# Mutating a nanobody against MsrB

The target is peptide methionine sulfoxide reductase MsrB, from the Bacteroidota/Chlorobiota group.

Target sequence: MQTWNDVIRLANHGSPAPDKRVEKTDAEWRAQLTPEQYHVTREHGTERAFTGEYCEAHEAGLYACVCCGTPLYDSRTKFESGTGWPSFTQPVDESAIRYKKDTSYGMTRVEVLCNVCDAHQGHVFPDGPPPGGLRLCINSASVKLVSETQKA

Starting nanobody, numbered sequentially: EVQLVESGGGLVQPGRSLTLSCAASGFKFRYYGMGWYRQAPGKQRELVAAILLESTNYADSVKGRFTISRDNAKNSIYLQMNSLRPEDTALYYCAKLLGVFDDYDDDDDNTYWGQGTQVTVSS

Predicted complex (target, then binder):
């Protein structure tokens, strides 16, 4: 279980190497992503609060990187934060995401990225629920839910 | 360090059954798709079966004969192979799948294959 101290350590020293990197050109990403997905994931954009597909989603499953398909978040760690963005308490794996200090807008935040393809995901904050205290504040446009399969 | 160890291969007569096993370590097993691939001599490696969460996918040539399953408590996947044919002769590899969107027919290749277990179907 990651804590805020782990996030800061990983942001300063790097996350474990991913099993594989996925690198594509800007043209290749534009061809596979919608304009909004591209803006959020490749241009570090932020979707408007309360507008994202998964803001109020409750379906069971895995949230995968919309760019490369890497599993990033388990729906069981999703919680209602009241912020207007989908929020998670933990990534699925220490190597699934990485952290980068972000000094945009005159403040320091910690950016969350897909560790496999560098897609911007959102930011992480220390104001989440116990025991880890983390709030991974994630753009809906940066993920795709893979729902659990129903019985036939 | 992802490790995948296959077992259960052997020589069997046509029409018989085998069960392959793969023990996985080095990653959070339950969150990743897993698959069985096979490579016959002189041919490219091909998908046999894949499993992610409760969803399964099979090559057309093995549908109805092979069944993939997983046990998250044992970090293992299995391939039950029934009604074996000589055309099923191949080196069978366990694989950790990279992403959830792909059709699983790729070669991606290089990081997370086991050493393979040989299945030979011959009279």
């Amino acid at each position: 279980m990651q804590t805020w101290n782990d996030v800061i350590r990983l942001a300063n020293h790097g996350s474990p190497a991913p099993d594989k990197r996925v690198e594509k050109t800007d043209a290749e990403w534009r061809a596979q992503l919608t304009p909004e997905q591209y803006h959020v994931t490749r241009e570090h954009g932020t979707e408007r609060a309360f507008t994202g597909e998964y803001c109020e989603a409750h379906e069971a499953g895995l949230y995968a990187c919309v760019c490369c398909g890497t599993p990033l978040y388990d729906s069981r760690t999703k919680f209602e934060s009241g912020t207007g963005w989908p929020s998670f308490t933990q990534p699925v794996d220490e190597s699934a995401i990485r952290y980068k200090k972000d000094t945009s807008y005159g403040m320091t935040r910690v950016e969350v990225l897909c560790n496999v393809c560098d897609a911007h995901q959102g930011h992480v904050f220390p104001d989440g629920p116990p025991p880890g205290g983390l709030r991974l504040c994630i753009n809906s446009a940066s993920v795709k839910l893979v729902s659990e399969t129903q019985k036939a | 360090e992802v490790q995948l160890v296959e077992s259960g291969g052997g020589l069997v007569q046509p029409g018989r059954s085998l069960t392959l096993s793969c023990a996985a370590s080095g990653f959070k097993f339950r969150y990743y798709g897993m698959g069985w691939y096979r490579q016959a001599p002189g041919k490219q490696r091909e998908l046999v079966a894949a499993i992610l969460l409760e969803s399964t996918n099979y090559a057309d040539s093995v549908k109805g004969r092979f069944t993939i399953s997983r046990d998250n408590a044992k970090n293992s996947i299995y391939l039950q192979m029934n009604s074996l044919r000589p055309e099923d002769t191949a080196l069978y590899y366990c694989a950790k799948l990279l992403g959830v969107f792909d059709d699983y027919d790729d070669d991606d290749d290089n990081t997370y294959w086991g050493q393979g277990t040989q299945v030979t179907v011959s009279s």

All structures and mutation effects here are computed predictions, not measurements.

## Step 1: tyrosine 31 to threonine, leucine 98 to isoleucine

In the binder's CDR1 loop, Tyr31 rests against target Leu62, Asp74 and Val92 and hydrogen-bonds to Asp74. In CDR3, Leu98 touches target Lys20. The calculation strongly disfavors these mutations, giving no reliable pose. Threonine is probably too short to replace the ring, though the two effects cannot be separated.

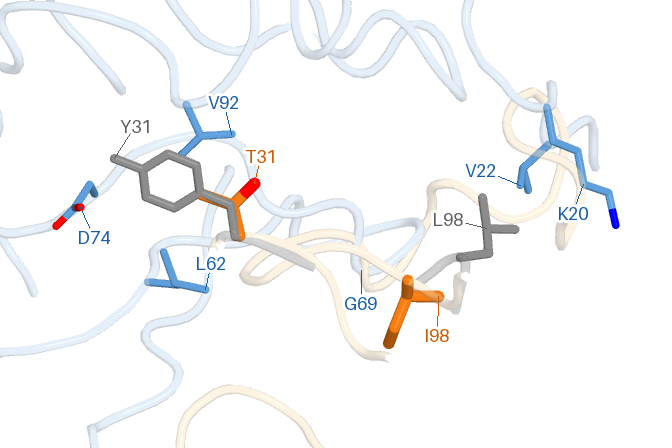
Thr31 and Ile98 overlaid on the earlier pose near target Lys20, Leu62 and Asp74, with old side chains gray, new ones orange and target residues blue. Here and below, any dashes link polar atoms that lie close in one sampled model; the text follows the consensus of the predictions, so the two can differ.

## Step 2: tyrosine 31 to leucine, serine 55 to leucine

Tyr31 offers the target both a ring and a hydroxyl, while Ser55 in CDR2 makes no lasting contact. The variant comes out far behind in the prediction, its placement uncertain. Leucine cannot hydrogen-bond to target Asp74, so hydrophobicity alone may not suffice at position 31.

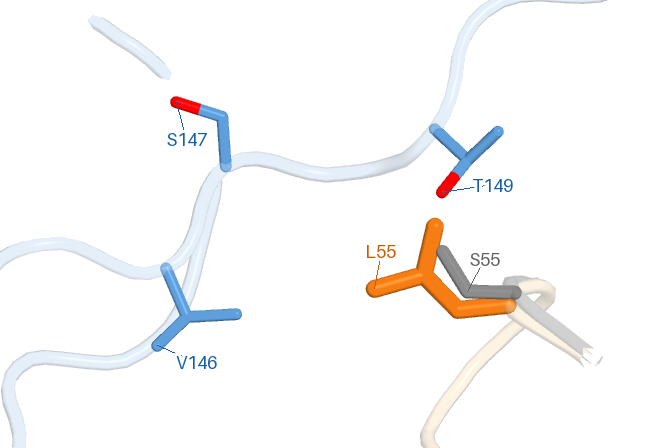
Leu55 overlaid on the earlier pose near target Val146, Ser147 and Thr149.

## Step 3: tyrosine 31 to glutamate, tyrosine 112 to arginine

Tyr31 bonds to target Asp74, and Tyr112 in CDR3 leans on target Asp19. This pair is heavily disfavored, and no dependable complex emerges. Glutamate would bring a negative charge beside Asp74, plausibly causing repulsion.

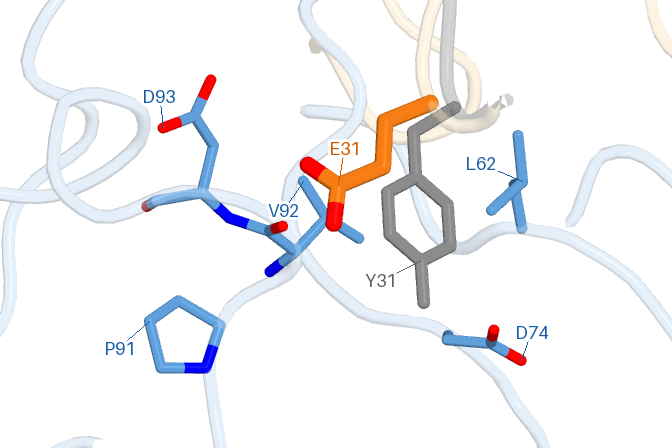
Glu31 overlaid on the earlier pose near target Leu62, Asp74 and Asp93.

## Step 4: lysine 96 to tyrosine, glycine 99 to leucine

In CDR3, Lys96 forms a salt bridge with target Asp19, and Gly99 grazes target Cys68, Gly69 and Thr70. The prediction puts the variant far behind and cannot place it reliably. Tyrosine forfeits the charge pairing, and leucine may crowd the target loop.

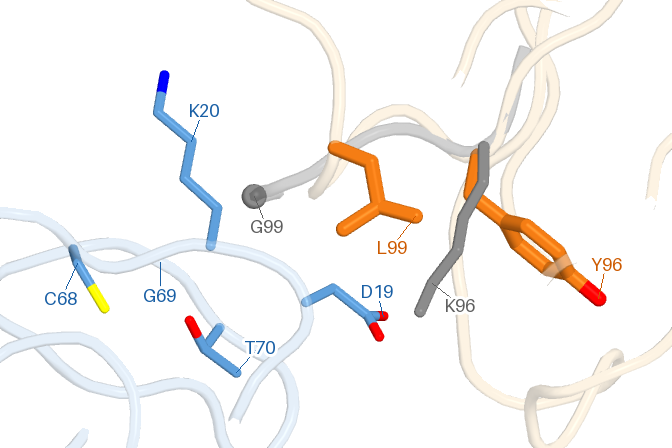
Tyr96 and Leu99 overlaid on the earlier pose near target Asp19, Cys68 and Gly69.

## Step 5: phenylalanine 27 to isoleucine, glycine 99 to lysine

Phe27 in CDR1 has no stable target contact, while Gly99 skims the loop around target Gly69. The mutations are strongly disfavored, leaving the pose unresolved. Lysine may be too long for this spot, or losing Phe27 may reshape CDR1.

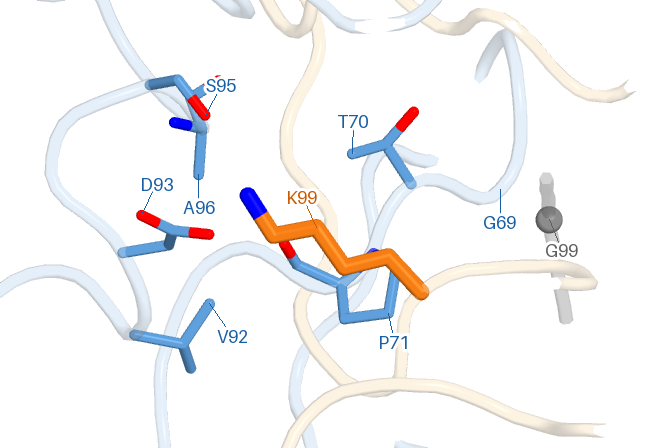
Lys99 overlaid on the earlier pose near target Gly69, Thr70 and Pro71.

## Step 6: arginine 30 to leucine, tyrosine 32 to histidine

Arg30 forms a salt bridge with target Asp74, although it lies near the like-charged target Arg76. Tyr32 rests on target Pro71 and hydrogen-bonds to Asp93. The variant falls far behind, without a trustworthy pose. Leucine cannot keep the bridge, and histidine may not reach Asp93.

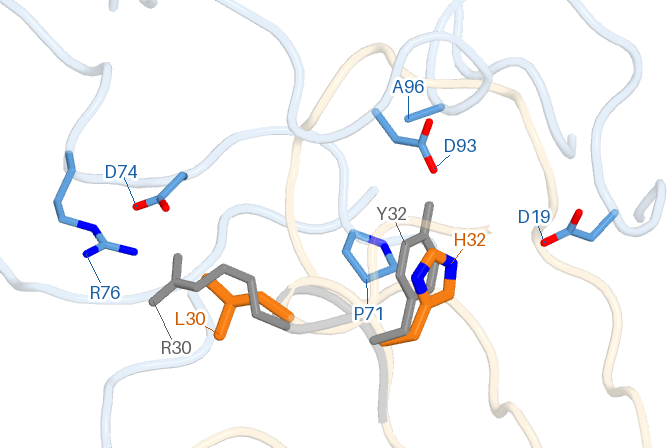
Leu30 and His32 overlaid on the earlier pose near target Pro71, Asp74 and Asp93.

## Step 7: tyrosine 31 to threonine, tyrosine 32 to arginine

Together these tyrosines cover target Leu62, Pro71 and Val92 and bond to Asp74 and Asp93. Replacing both is heavily disfavored by the calculation. No clear pose results, suggesting that a positive charge near these aspartates cannot compensate for two lost rings.

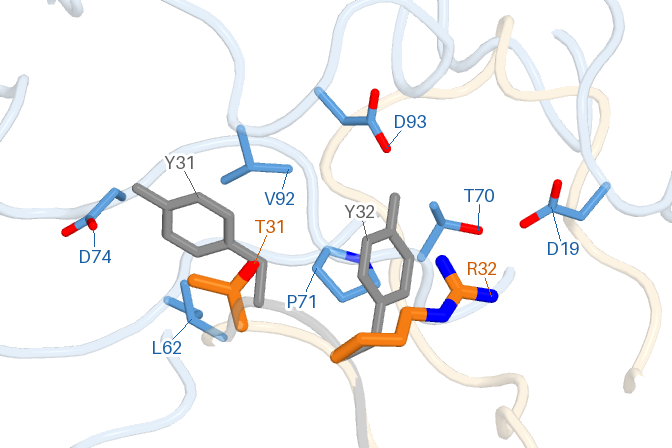
Thr31 and Arg32 overlaid on the earlier pose near target Pro71, Asp74 and Asp93.

## Step 8: tyrosine 31 to leucine, lysine 96 to arginine

Tyr31 bonds to target Asp74, and Lys96 pairs with target Asp19. The variant comes out behind, with an uncertain pose. Arginine preserves the charge, making the missing tyrosine the likelier cause, though neither mutation is tested alone.

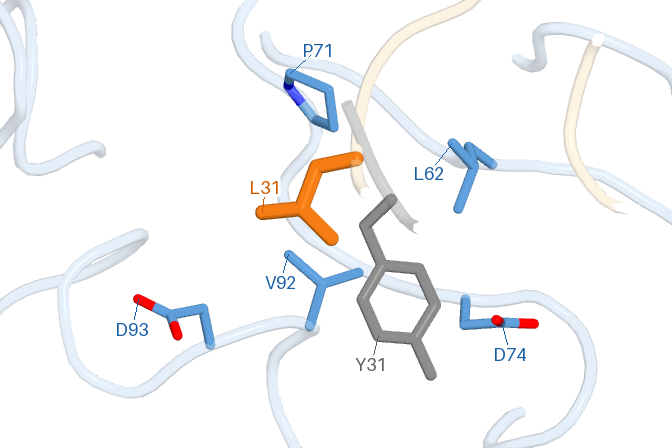
Leu31 near target Leu62, Asp74 and Val92.

## Step 9: lysine 28 to valine, arginine 30 to glutamate

Lys28 touches target Asp93, and Arg30 pairs with target Asp74. The calculation strongly disfavors the change and settles on no pose. CDR1 loses two positive charges and gains a negative one, probably a poor match for these aspartates.

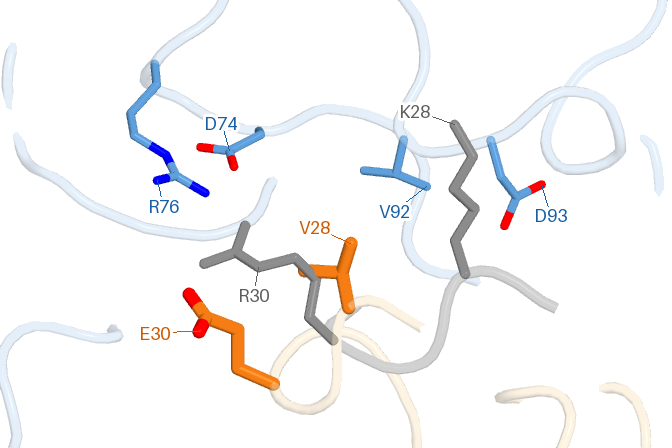
Val28 and Glu30 near target Asp74, Arg76 and Asp93.

## Step 10: tyrosine 31 to leucine, aspartate 108 to glutamate

Tyr31 sits against target Leu62, Asp74 and Val92, whereas Asp108 in CDR3 only brushes target Lys20. This variant lands far behind in the prediction and lacks a reliable pose. The acid swap is conservative, so suspicion again falls on losing tyrosine.

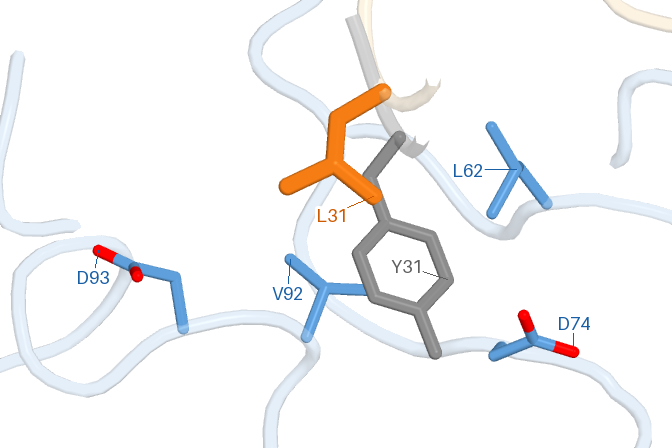
Leu31 with target Leu62, Asp74, Val92 and Asp93.

## Step 11: leucine 98 to isoleucine, glycine 99 to serine

Leu98 lies against target Lys20, and Gly99 lightly touches target residues 68 to 70. The calculation favors this pair, which replaces the starting nanobody as the best design so far.

Ile98 keeps the Lys20 contact. Ser99 meets target Gly69 and hydrogen-bonds to the backbone of Cys68, although binder Tyr112 loses target Asp19. A small polar side chain seems to fit where leucine and lysine may be too bulky.

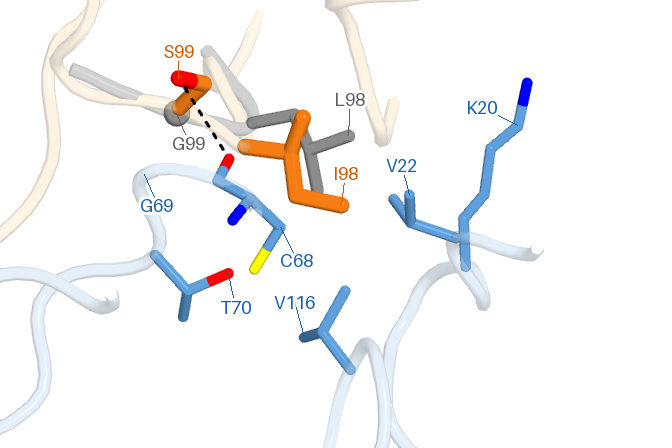
Ile98 and Ser99 near target Lys20, Cys68 and Gly69.

## Step 12: phenylalanine 27 to tyrosine, tyrosine 32 to glutamate

Phe27 has no regular target partner, while Tyr32 engages target Pro71 and Asp93. The variant comes out far behind the best design so far, with no dependable pose. Glutamate removes the ring from the proline and probably repels Asp93.

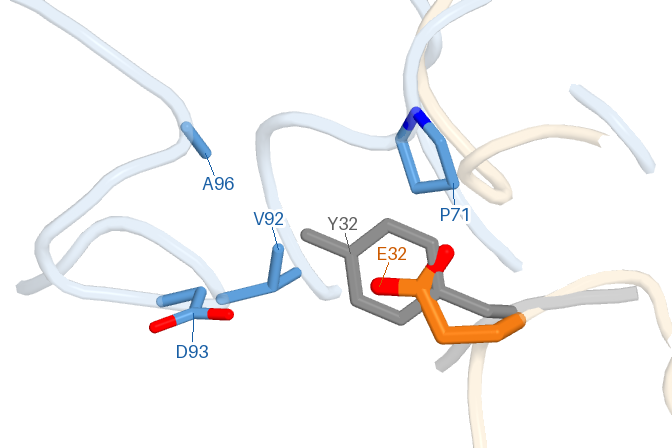
Glu32 overlaid on the earlier pose near target Pro71 and Asp93.

## Step 13: glycine 33 to arginine, aspartate 105 to isoleucine

Neither Gly33 in CDR1 nor Asp105 in CDR3 consistently touches the target. The variant comes out ahead, and both mutations are carried forward.

The new residues make no lasting contact either. Elsewhere, binder Tyr31 gains target Pro71 and binder Phe101 gains target Ala64 and Val146, while Ser99 loses its hydrogen bond. The loops may shift, but the contacts offer no direct explanation.

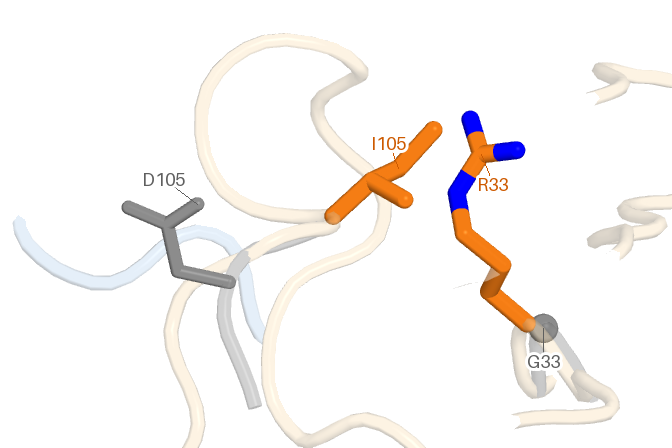
Arg33 and Ile105, with no target residue near enough to draw.

## Step 14: tyrosine 31 to isoleucine, phenylalanine 101 to leucine

Tyr31 now touches target Leu62, Pro71, Asp74 and Val92. Phe101 in CDR3 covers target Ala64, Gly69, Lys144 and Val146. The pair is disfavored and is not kept.

Ile31 retains the hydrophobic contacts but loses Asp74, hydrogen bond included, and Leu101 loses Val146. Binder Lys28 and Tyr112 gain hydrogen bonds to the target backbone, apparently too little to offset the missing rings.

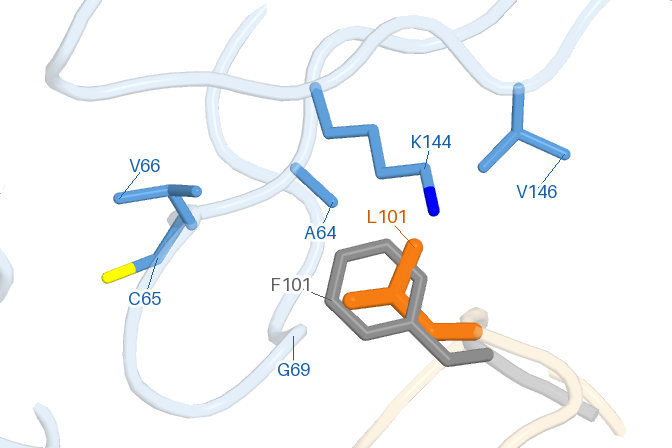
Leu101 near target Ala64, Gly69, Lys144 and Val146.

## Step 15: asparagine 57 to threonine, asparagine 110 to tyrosine

Asn57 in CDR2 has no persistent contact, and Asn110 in CDR3 just reaches target Val22. The prediction puts this variant ahead, making it the best design so far.

Thr57 remains without a partner, while Tyr110 rests on Val22, plausibly burying more hydrophobic surface. Binder Ser99 regains its bond to target Cys68, and binder Val100 gains target Ala64 and Gly69. Tyr31 and Phe101 give up the contacts acquired in step 13.

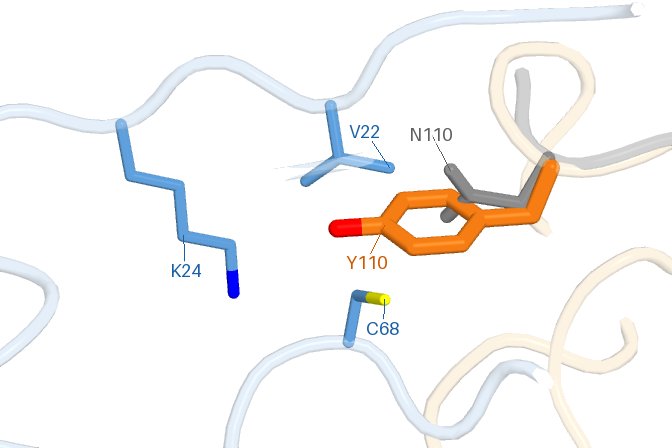
Tyr110 near target Val22, Lys24 and Cys68.

## Step 16: phenylalanine 29 to valine, threonine 111 to isoleucine

Phe29 in CDR1 lacks a stable contact, and Thr111 in CDR3 makes a backbone hydrogen bond to target Lys20. These mutations are favored by the calculation, and both are kept.

Ile111 preserves that bond, and Val29 finds no partner. Binder Leu53 gains target Val146, while binder Lys28 loses target Asp93. These small changes leave the improvement unexplained.

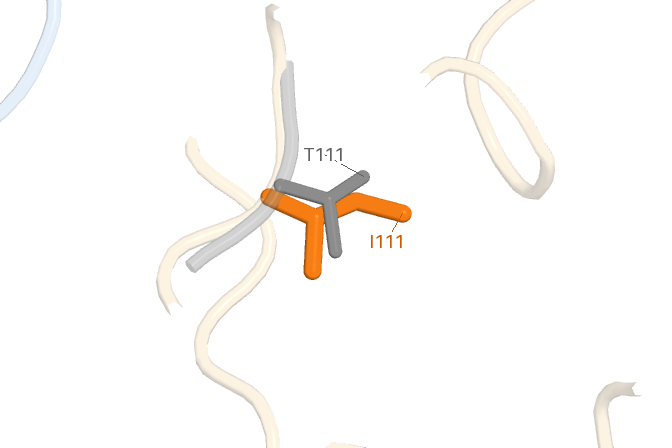
Ile111, with no target residue near enough to draw.

## Step 17: serine 99 to alanine, tyrosine 104 to phenylalanine

Ser99 hydrogen-bonds to the backbone of target Cys68, and Tyr104 in CDR3 to target Lys24. Each mutation removes one hydroxyl. The variant comes out behind and is dropped.

Both bonds vanish: Ala99 still touches target Gly69, but Phe104 only grazes Lys24. Binder Val100 also loses its packing against Gly69. At least one hydroxyl probably matters, though this step cannot tell which.

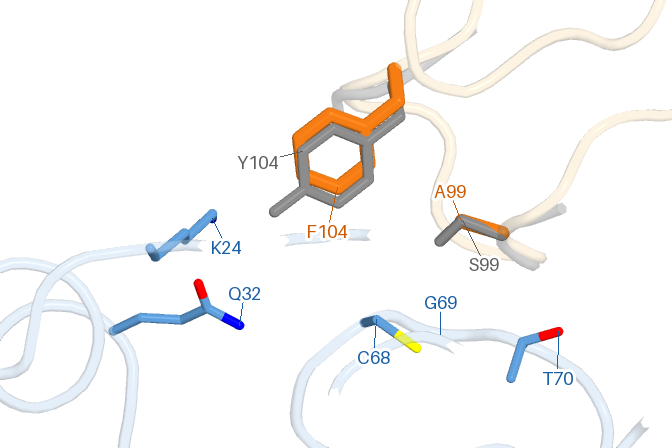
Ala99 and Phe104 near target Lys24, Cys68 and Gly69.

## What MsrB wants from a binder

The best design overall comes from step 16, far ahead of the start and with a confidently predicted interface. It carries Val29, Arg33, Thr57, Ile98, Ser99, Ile105, Tyr110 and Ile111.

Final sequence: EVQLVESGGGLVQPGRSLTLSCAASGFKVRYYRMGWYRQAPGKQRELVAAILLESTTYADSVKGRFTISRDNAKNSIYLQMNSLRPEDTALYYCAKLISVFDDYIDDDDYIYWGQGTQVTVSS

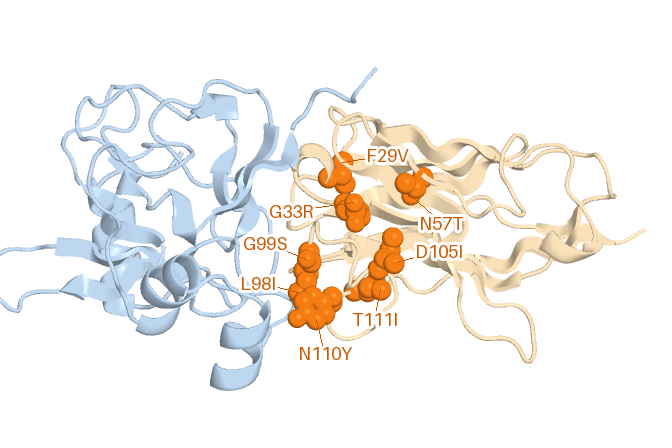
The final complex, with the target pale blue, the binder pale orange and mutated side chains as orange spheres.

In CDR1, the predictions favor tyrosines at positions 31 and 32, which cover target Leu62, Pro71 and Val92 and hydrogen-bond to Asp74 and Asp93. In CDR2, hydrophobic Leu53 meets target Leu62 and Val146.

In CDR3, they favor a positive residue at 96 facing target Asp19, an aliphatic one at 98, and a small hydrogen-bond donor at 99. Binder Val100 and Phe101 lie over the loop around target Gly69, while tyrosines at 104 and 110 reach target Lys24 and Val22.

The predictions argue against replacing Tyr31 or Tyr32, putting acids at binder positions 30 to 32, adding bulk at 99, or removing the hydroxyls at 99 and 104 together. Because every mutation comes paired with another, each single-position preference remains an inference.